A minibinder on the sheet of a DUF6314 protein

The surface covered by this 65-residue minibinder was mostly beta sheet. It belonged to a DUF6314 domain-containing protein from Actinomycetes, and offered an exposed strand edge beside a face of aromatic, aliphatic and charged side chains.

Target sequence: MDPFPVTDLESYLGGHWRIDRVIVDAAGAPAGGFTGHAAITPEGDGVLRYRERGTLRLGTHTGEASRTLRYEVTGPGRADVRFEHGGFFHAVDLREGRWRTEHPCAADLYRVAYRVLGPGQWSQEWTVSGPAKDHTIRSAFHRLAGHPGRLRPGGDR

Starting binder sequence: MSSSIKVEVELKEDGVIIRFYDKGVEIFRVKFPRIREKSTLILPFNPPYNFVITFDGDNVKVKEI

Modelled complex:
């Protein structure tokens, strides 16, 4: 397997991405999905604002969902991922085009695997295991045309 | 030991908006059309948060799990 190394996270992540996400339970059966977009935009000082929005599907129900995160670039290929209020979530290092880390949360253990698969394709896989939770969330990100990762979004164009 | 996540439920004629706040800042929201049947949804949107939403008529409850 040949990951795609990233040394300039701002240049790589910046732009617009299509998101395809599936949630599976412990038996590997579908438990839900999400289809949407992410806009990742620079805010200065090495900070990227990550904003995703799309459609959730849970059983027979559909809804809309949105969230915001911040990527604070800390060095070549590296960032701290933070919640909108600045609280730490996890670190990421994509210099080898892949990264794994853990986030303990009460009685649950969250693990994430990042993979960079090409200049316009990366993915995350979150797994959570705990007394009442056992599921996997797989997200695929594909760069949208017209946003080569070096352009800064200028509003509604 | 209480969660720092505050949840606001806005029930409207055509749907429900559920907003999630941490430290006074909205970090996540969902919007569903009106769900009139009694339903329970597990909302696994974005680690490390998981919520259970129970719809029972006009009574919409949200619980963190």
């Amino acid at each position: 397997m040949d990951p795609f190394p990233v040394t300039d996270l701002e240049s790589y992540l910046g732009g617009h991405w299509r998101i395809d996400r599936v949630i599976v339970d412990a038996a590997g059966a579908p438990a839900g999905g999400f289809t949407g977009h992410a806009a990742i935009t620079p805010e200065g000082d090495g900070v990227l604002r990550y904003r995703e929005r799309g459609t959730l599907r849970l059983g027979t129900h559909t809804g809309e969902a949105s969230r915001t995160l911040r990527y604070e670039v800390t060095g070549p290929g590296r960032a701290d991922v933070r919640f909108e209020h600045g609280g730490f979530f996890h670190a990421v290092d994509l210099r080898e085009g892949r990264w794994r880390t853990e986030h303990p949360c009460a009685a649950d253990l969250y693990r994430v695997a990042y993979r960079v698969l090409g200049p316009g394709q990366w993915s995350q896989e979150w797994t959570v295991s705990g007394p009442a939770k056992d599921h996997t969330i797989r997200s695929a990100f594909h760069r949208l045309a017209g946003h080569p990762g070096r352009l800064r979004p200028g509003g509604d164009r | 030991m209480s969660s720092s996540i505050k949840v606001e439920v806005e029930l409207k004629e055509d749907g429900v908006i559920i907003r999630f706040y941490d430290k006074g800042v909205e970090i996540f929201r969902v919007k569903f059309p009106r769900i009139r049947e009694k339903s329970t949804l597990i909302l696994p949107f974005n680690p490390p948060y998981n919520f259970v939403i129970t719809f029972d008529g006009d009574n919409v409850k949200v619980k963190e799990i």

All structures and effects described here were computed by a predictive model, not measured.

The binder's third strand paired with the target's edge, with backbone hydrogen bonds from Arg29 and Lys31 to target Ser66 and Glu64. The binder loop from Pro44 to Asn50 lay across the sheet. This design served as the current lead until a mutant improved on it, and only such improvements were carried forward.

The first mutant changed binder proline 48 to arginine. The proline had rested against target Phe83, Phe89, His103, Cys105 and Tyr110, its backbone hydrogen-bonded to the tyrosine. The predicted outcome for binding was a steep decline. Arginine traded these contacts for a hydrogen bond to the backbone of target Phe88, and binder Asn46 let go of target Arg67. A long, charged side chain probably suited this largely aromatic pocket poorly.

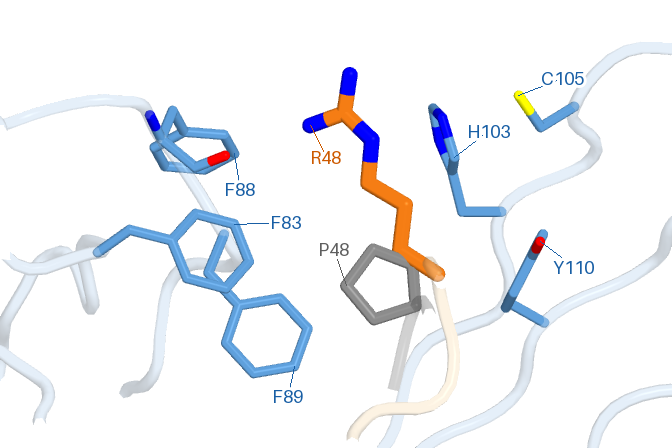
Proline 48 (gray) to arginine (orange), with target residues including Phe83, Phe88 and Tyr110 in blue. Here and below, any dashes link polar atoms that lie close in one sampled model; the text goes by what most predictions agree on, which may be fewer bonds.

The next mutant combined lysine 31 to arginine, on the strand paired with target Glu64, and proline 48 to histidine, in the aromatic pocket. Modelled binding showed a large loss relative to the current lead. The strand pairing survived, but His48 touched only target Phe83. Poor filling of the pocket by a polar ring was the likelier cause, although the changes were not tested separately.

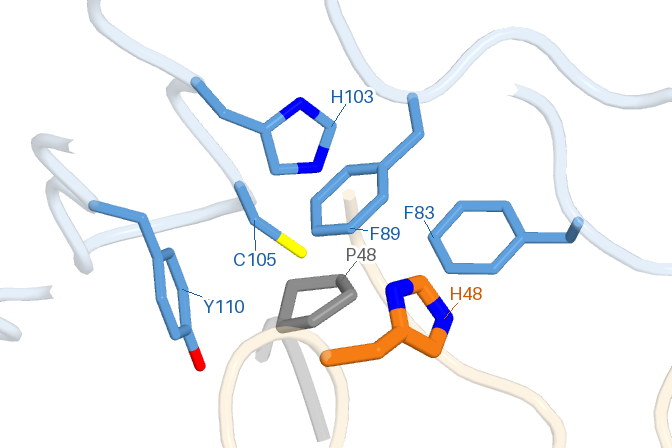
Proline 48 to histidine, with target Phe83, Phe89 and Tyr110.

Binder lysine 63, on the sixth strand and without lasting target contact, was changed to glutamate. In the prediction, this seemed not to matter for binding. Glutamate also stayed clear of the target, which probably explained why the charge reversal was tolerated.

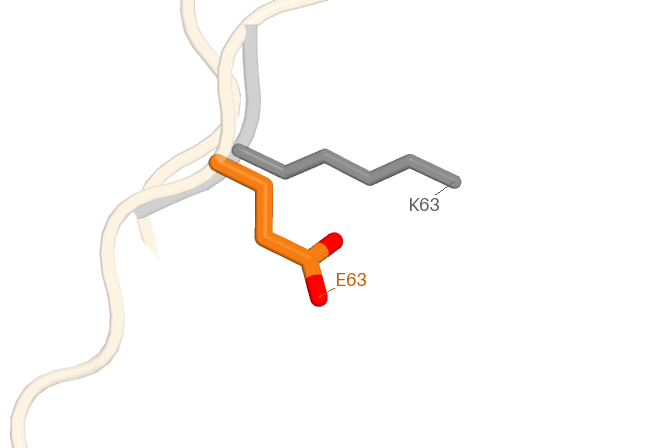
Lysine 63 to glutamate, with no target residue near enough to show.

Binder leucine 43, which grazed target Leu56 and Leu58 from the fourth strand, became tyrosine. According to the model, this probably left affinity unaltered. The ring settled against target Leu56, suggesting that there was room for a larger residue but little reward for it.

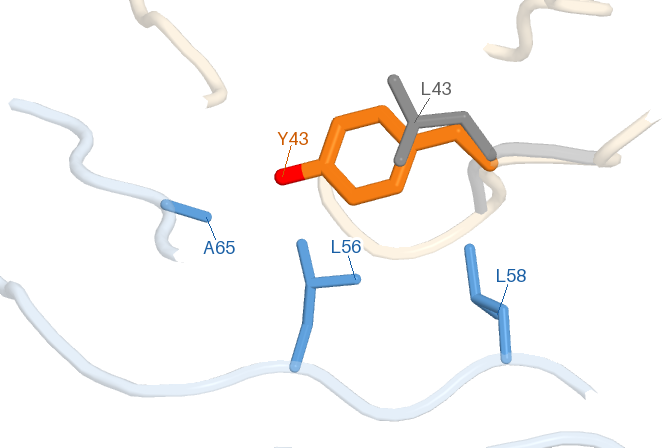
Leucine 43 to tyrosine, with target Leu56, Leu58 and Ala65.

Binder lysine 31, whose backbone bonded to target Glu64, was changed to glutamate. The computed verdict was neutral for binding. The hydrogen bond persisted even though two negative charges now lay close together, so recognition here appeared to depend mainly on the backbone.

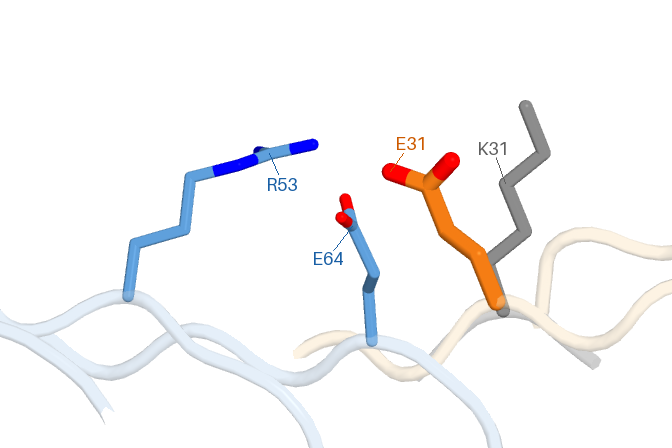
Lysine 31 to glutamate, with target Arg53 and Glu64.

Changing binder proline 48 to glycine removed the ring that sat among the target's aromatic residues. The prediction was a probable impairment, and a severe one. Glycine kept the backbone hydrogen bond to target Tyr110 but none of the packing, and binder Pro47 parted from target Ile137. An emptied pocket and a more flexible loop could both have contributed.

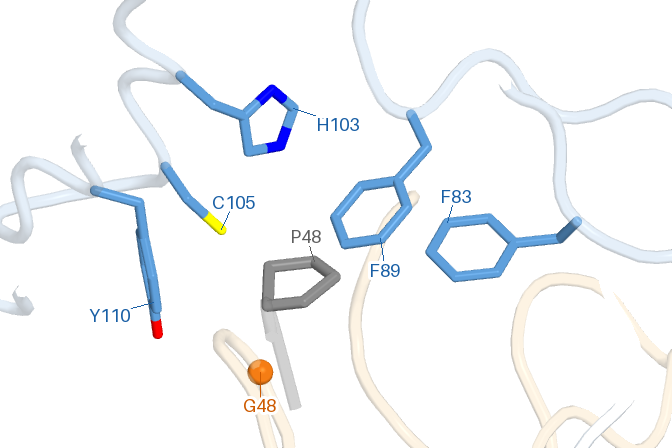
Proline 48 to glycine, with target Phe83, Phe89 and Tyr110.

Binder phenylalanine 45, lying against target Phe34, Glu52, Ala65 and Arg67, was changed to alanine. The expected outcome for binding was essentially no change. Alanine only brushed the target, while binder Phe28 gained contact with target Ser66 and Arg67. Either the original ring had contributed little, or the new packing made up for it.

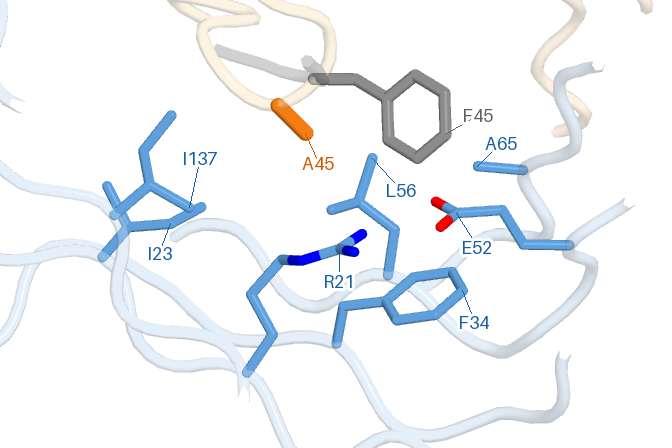
Phenylalanine 45 to alanine, with target Phe34, Glu52 and Ala65.

Another mutant joined proline 48 to methionine, in the aromatic pocket, with asparagine 50 to tryptophan. The asparagine had hydrogen-bonded to target Tyr110 and leaned on Lys133. Predicted binding was on a par with the current lead. Met48 contacted target Phe89, His103 and Tyr110, and Trp50 met target Val128, Lys133 and His135, while binder Asn46 lost target Arg67. Nonpolar methionine may have been an adequate pocket filler, or the tryptophan may have offset its cost.

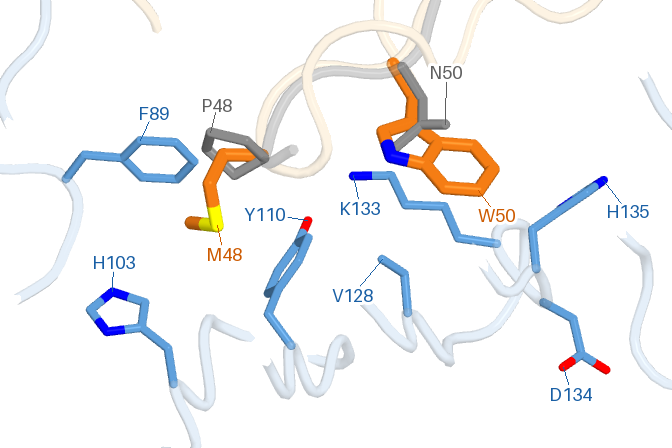
Proline 48 to methionine and asparagine 50 to tryptophan, with target Phe89, Tyr110, Val128 and Lys133.

Methionine 1, at the binder's amino terminus and with no consistent target contact, became phenylalanine. This seemed to help modelled binding, and the mutant became the current lead. Phenylalanine made no steady contact either, so the contacts did not explain the gain.

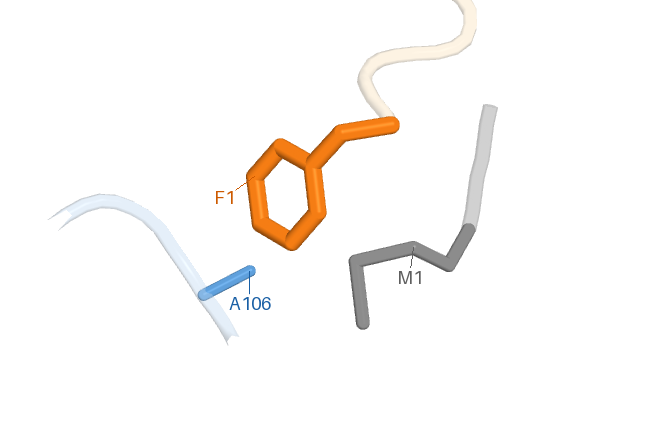
Methionine 1 to phenylalanine near target Ala106, with the earlier binder laid onto the new pose.

Binder serine 3, a loop residue that did not engage the target, was changed to asparagine. By the model's account, affinity probably stayed where it was. Asparagine found no partner on the target, as might be expected of a polar exchange outside the interface.

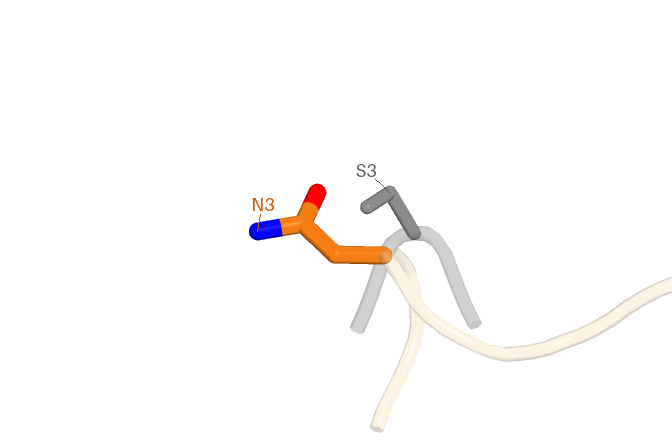
Serine 3 to asparagine, with no target residue near enough to show.

Binder valine 7, on the first strand and also outside the interface, became threonine. The change was computed to be destabilizing for binding. Threonine did not engage the target, and a new backbone hydrogen bond from binder Pro47 to target Arg67 offered no explanation. The hydroxyl may have disturbed the binder's own packing.

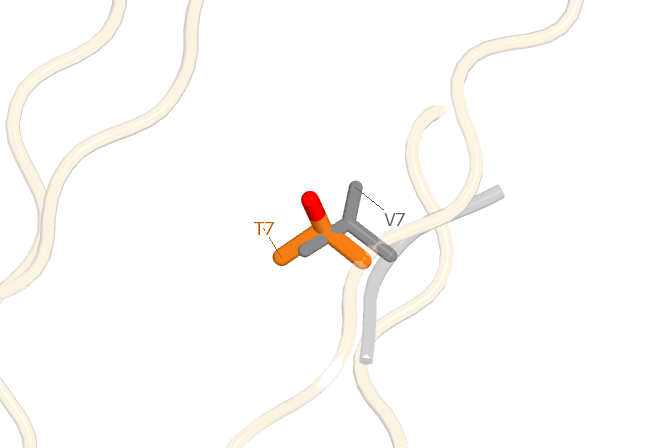
Valine 7 to threonine, with no target residue in range.

Phenylalanine 32 to asparagine was then paired with isoleucine 35 to leucine. In the current lead, the phenylalanine covered target Leu56, Thr62 and Gly63, and the isoleucine met target His61. The model indicated a probable impairment of large size. It could not place this binder reliably, leaving the new contacts unknown. Loss of aromatic packing at the strand edge was a plausible but unproven cause.

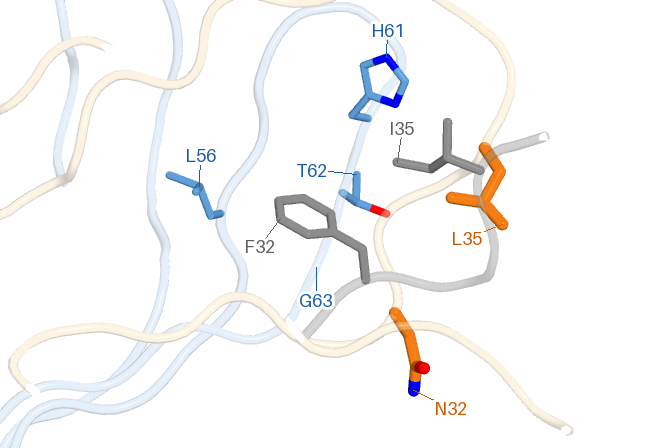
Phenylalanine 32 to asparagine and isoleucine 35 to leucine, with target Leu56, His61, Thr62 and Gly63.

Binder phenylalanine 45, which in the current lead touched target Ile23, Gly33, Phe34, Leu56 and Leu58, was changed to tryptophan. The predicted outcome was an improvement in binding, and this mutant, retaining Phe1, became the current lead. The indole spread over target Arg21, Phe34, Leu56, Ala65, Ser66 and Arg67 and hydrogen-bonded to Glu52, while binder Phe1 reached target Cys105. A broad ring bearing an NH donor probably matched this partly polar site in a way that neither phenylalanine nor alanine could.

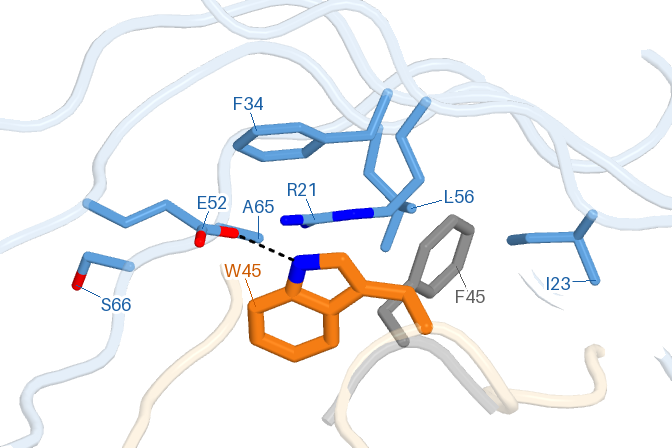
Phenylalanine 45 to tryptophan, with target Arg21, Phe34, Glu52 and Leu56.

Binder asparagine 46, which lay against target Arg67 and hydrogen-bonded to it, became aspartate. For computed binding, the result was a heavy loss relative to the current lead. Aspartate formed a salt bridge with Arg67 and touched target Trp126, but binder Pro47 lost Trp126 and binder Trp45 lost target Arg21. The ion pair may not have repaid the cost of stripping water from a carboxylate.

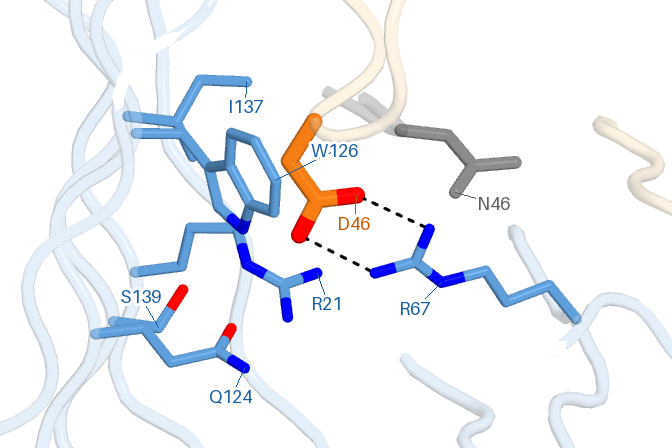
Asparagine 46 to aspartate, with target Arg21, Arg67 and Trp126.

The next mutant carried isoleucine 27 to valine and tryptophan 45 to isoleucine. Ile27 had skimmed target Arg67, Thr68, Glu84 and His85, while Trp45 occupied the site beside target Glu52. Together the changes seemed to hurt predicted binding badly. Val27 remained peripheral, and Ile45 reached only target Ile23 and Leu56. Losing the indole's breadth and hydrogen bond was the likelier reason, though neither change was made alone.

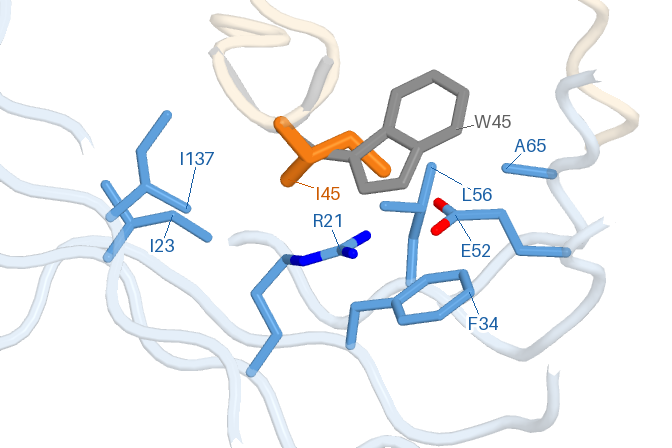
Tryptophan 45 to isoleucine, with target Ile23, Phe34, Glu52 and Leu56.

Isoleucine 27 to valine, at that same peripheral strand position, was also combined with proline 44 to threonine. The proline had rested on target Ile23 and His135. According to the model, the pair probably raised affinity, and both changes entered the current lead. Val27 still only skimmed the target, and Thr44 kept the His135 contact. Binder Trp45 gained target Ile23, and binder Ser39 hydrogen-bonded to target His61. Replacing the proline may have let the loop seat the indole better, but the credit could not be divided.

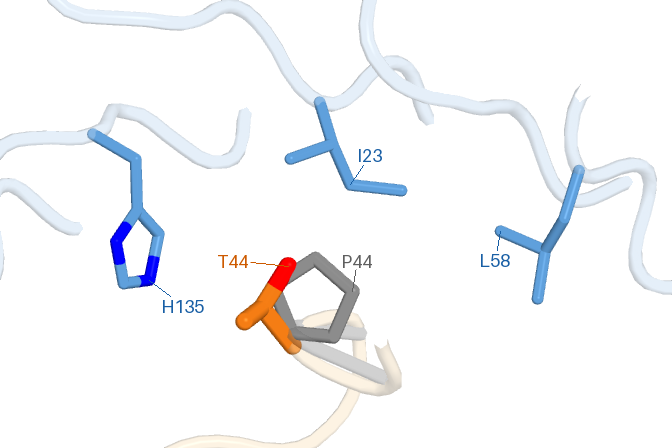
Proline 44 to threonine, with target Ile23, Leu58 and His135.

Valine 25 to serine was made together with asparagine 50 to lysine. The valine had contacted target Glu84 and His85, and the asparagine target Tyr110 and Lys133. The computed verdict was strongly destabilizing for binding. Ser25 retained only His85, Lys50 merely grazed target Ala132, and the hydrogen bonds from binder positions 46 and 50 disappeared. Repulsion from target Lys133 may have unsettled the loop, although reduced packing at position 25 could also have mattered.

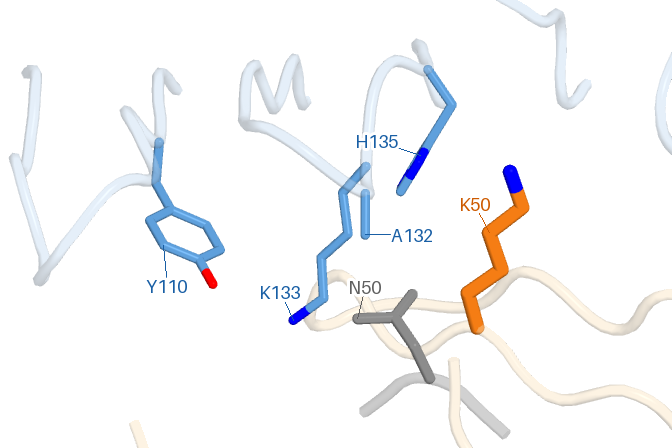
Asparagine 50 to lysine, with target Tyr110, Ala132 and Lys133.

Asparagine 46 to aspartate was tried again in the current lead, where the amide still bonded to target Arg67. The prediction was a probable impairment, again a large one. The salt bridge formed, but the carboxylate sat close to target Glu52. Both aspartate mutants suggested that a neutral amide suited this site of mixed charges better than an anion.

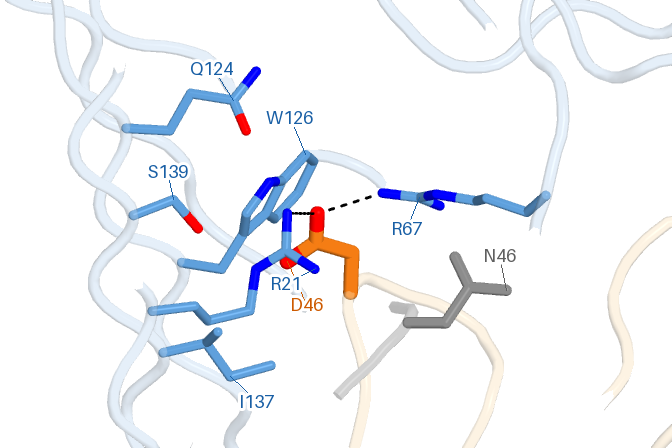
Asparagine 46 to aspartate, with target Arg67, Gln124 and Trp126.

The best design overall carried methionine 1 to phenylalanine, isoleucine 27 to valine, proline 44 to threonine and phenylalanine 45 to tryptophan. It was predicted to bind far better than the starting design, with a confidently modelled interface.

Final binder sequence: FSSSIKVEVELKEDGVIIRFYDKGVEVFRVKFPRIREKSTLILTWNPPYNFVITFDGDNVKVKEI

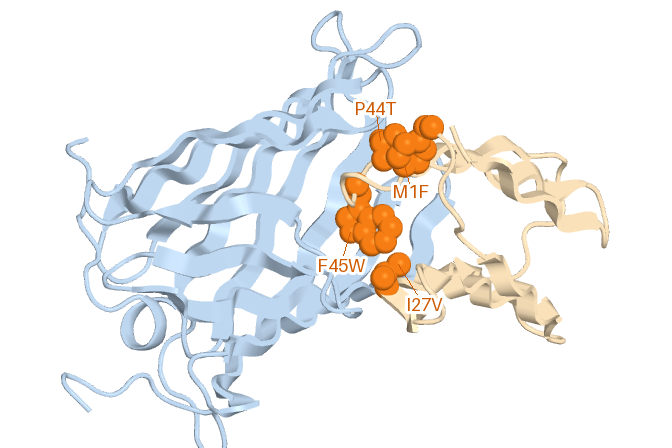
The final complex, with the target in pale blue, the binder in pale orange and the side chains that differ from the start as orange spheres.

The predictions favored a binder that paired one strand with target Glu64 and Ser66 and laid a closely fitted loop across the sheet. Within that binder loop, they favored tryptophan at 45 for broad packing and a hydrogen bond to target Glu52, neutral asparagine at 46 against target Arg67, and nonpolar proline at 48 in the aromatic pocket. Asparagine at 50 supplied a hydrogen bond to target Tyr110, although methionine at 48 with tryptophan at 50 did about as well. Binder Phe1 and the pairing of Val27 with Thr44 were favored for less certain reasons, while positions 3, 31, 43 and 63 tolerated the single changes tried.

The predictions argued against arginine, histidine or glycine at binder position 48, threonine at 7, and aspartate at 46 despite its salt bridge. On the weaker evidence of paired changes, which also applied to that histidine, they discouraged isoleucine at 45 and favored keeping Phe32 and Ile35 at the strand edge and Val25 and Asn50 over serine and lysine.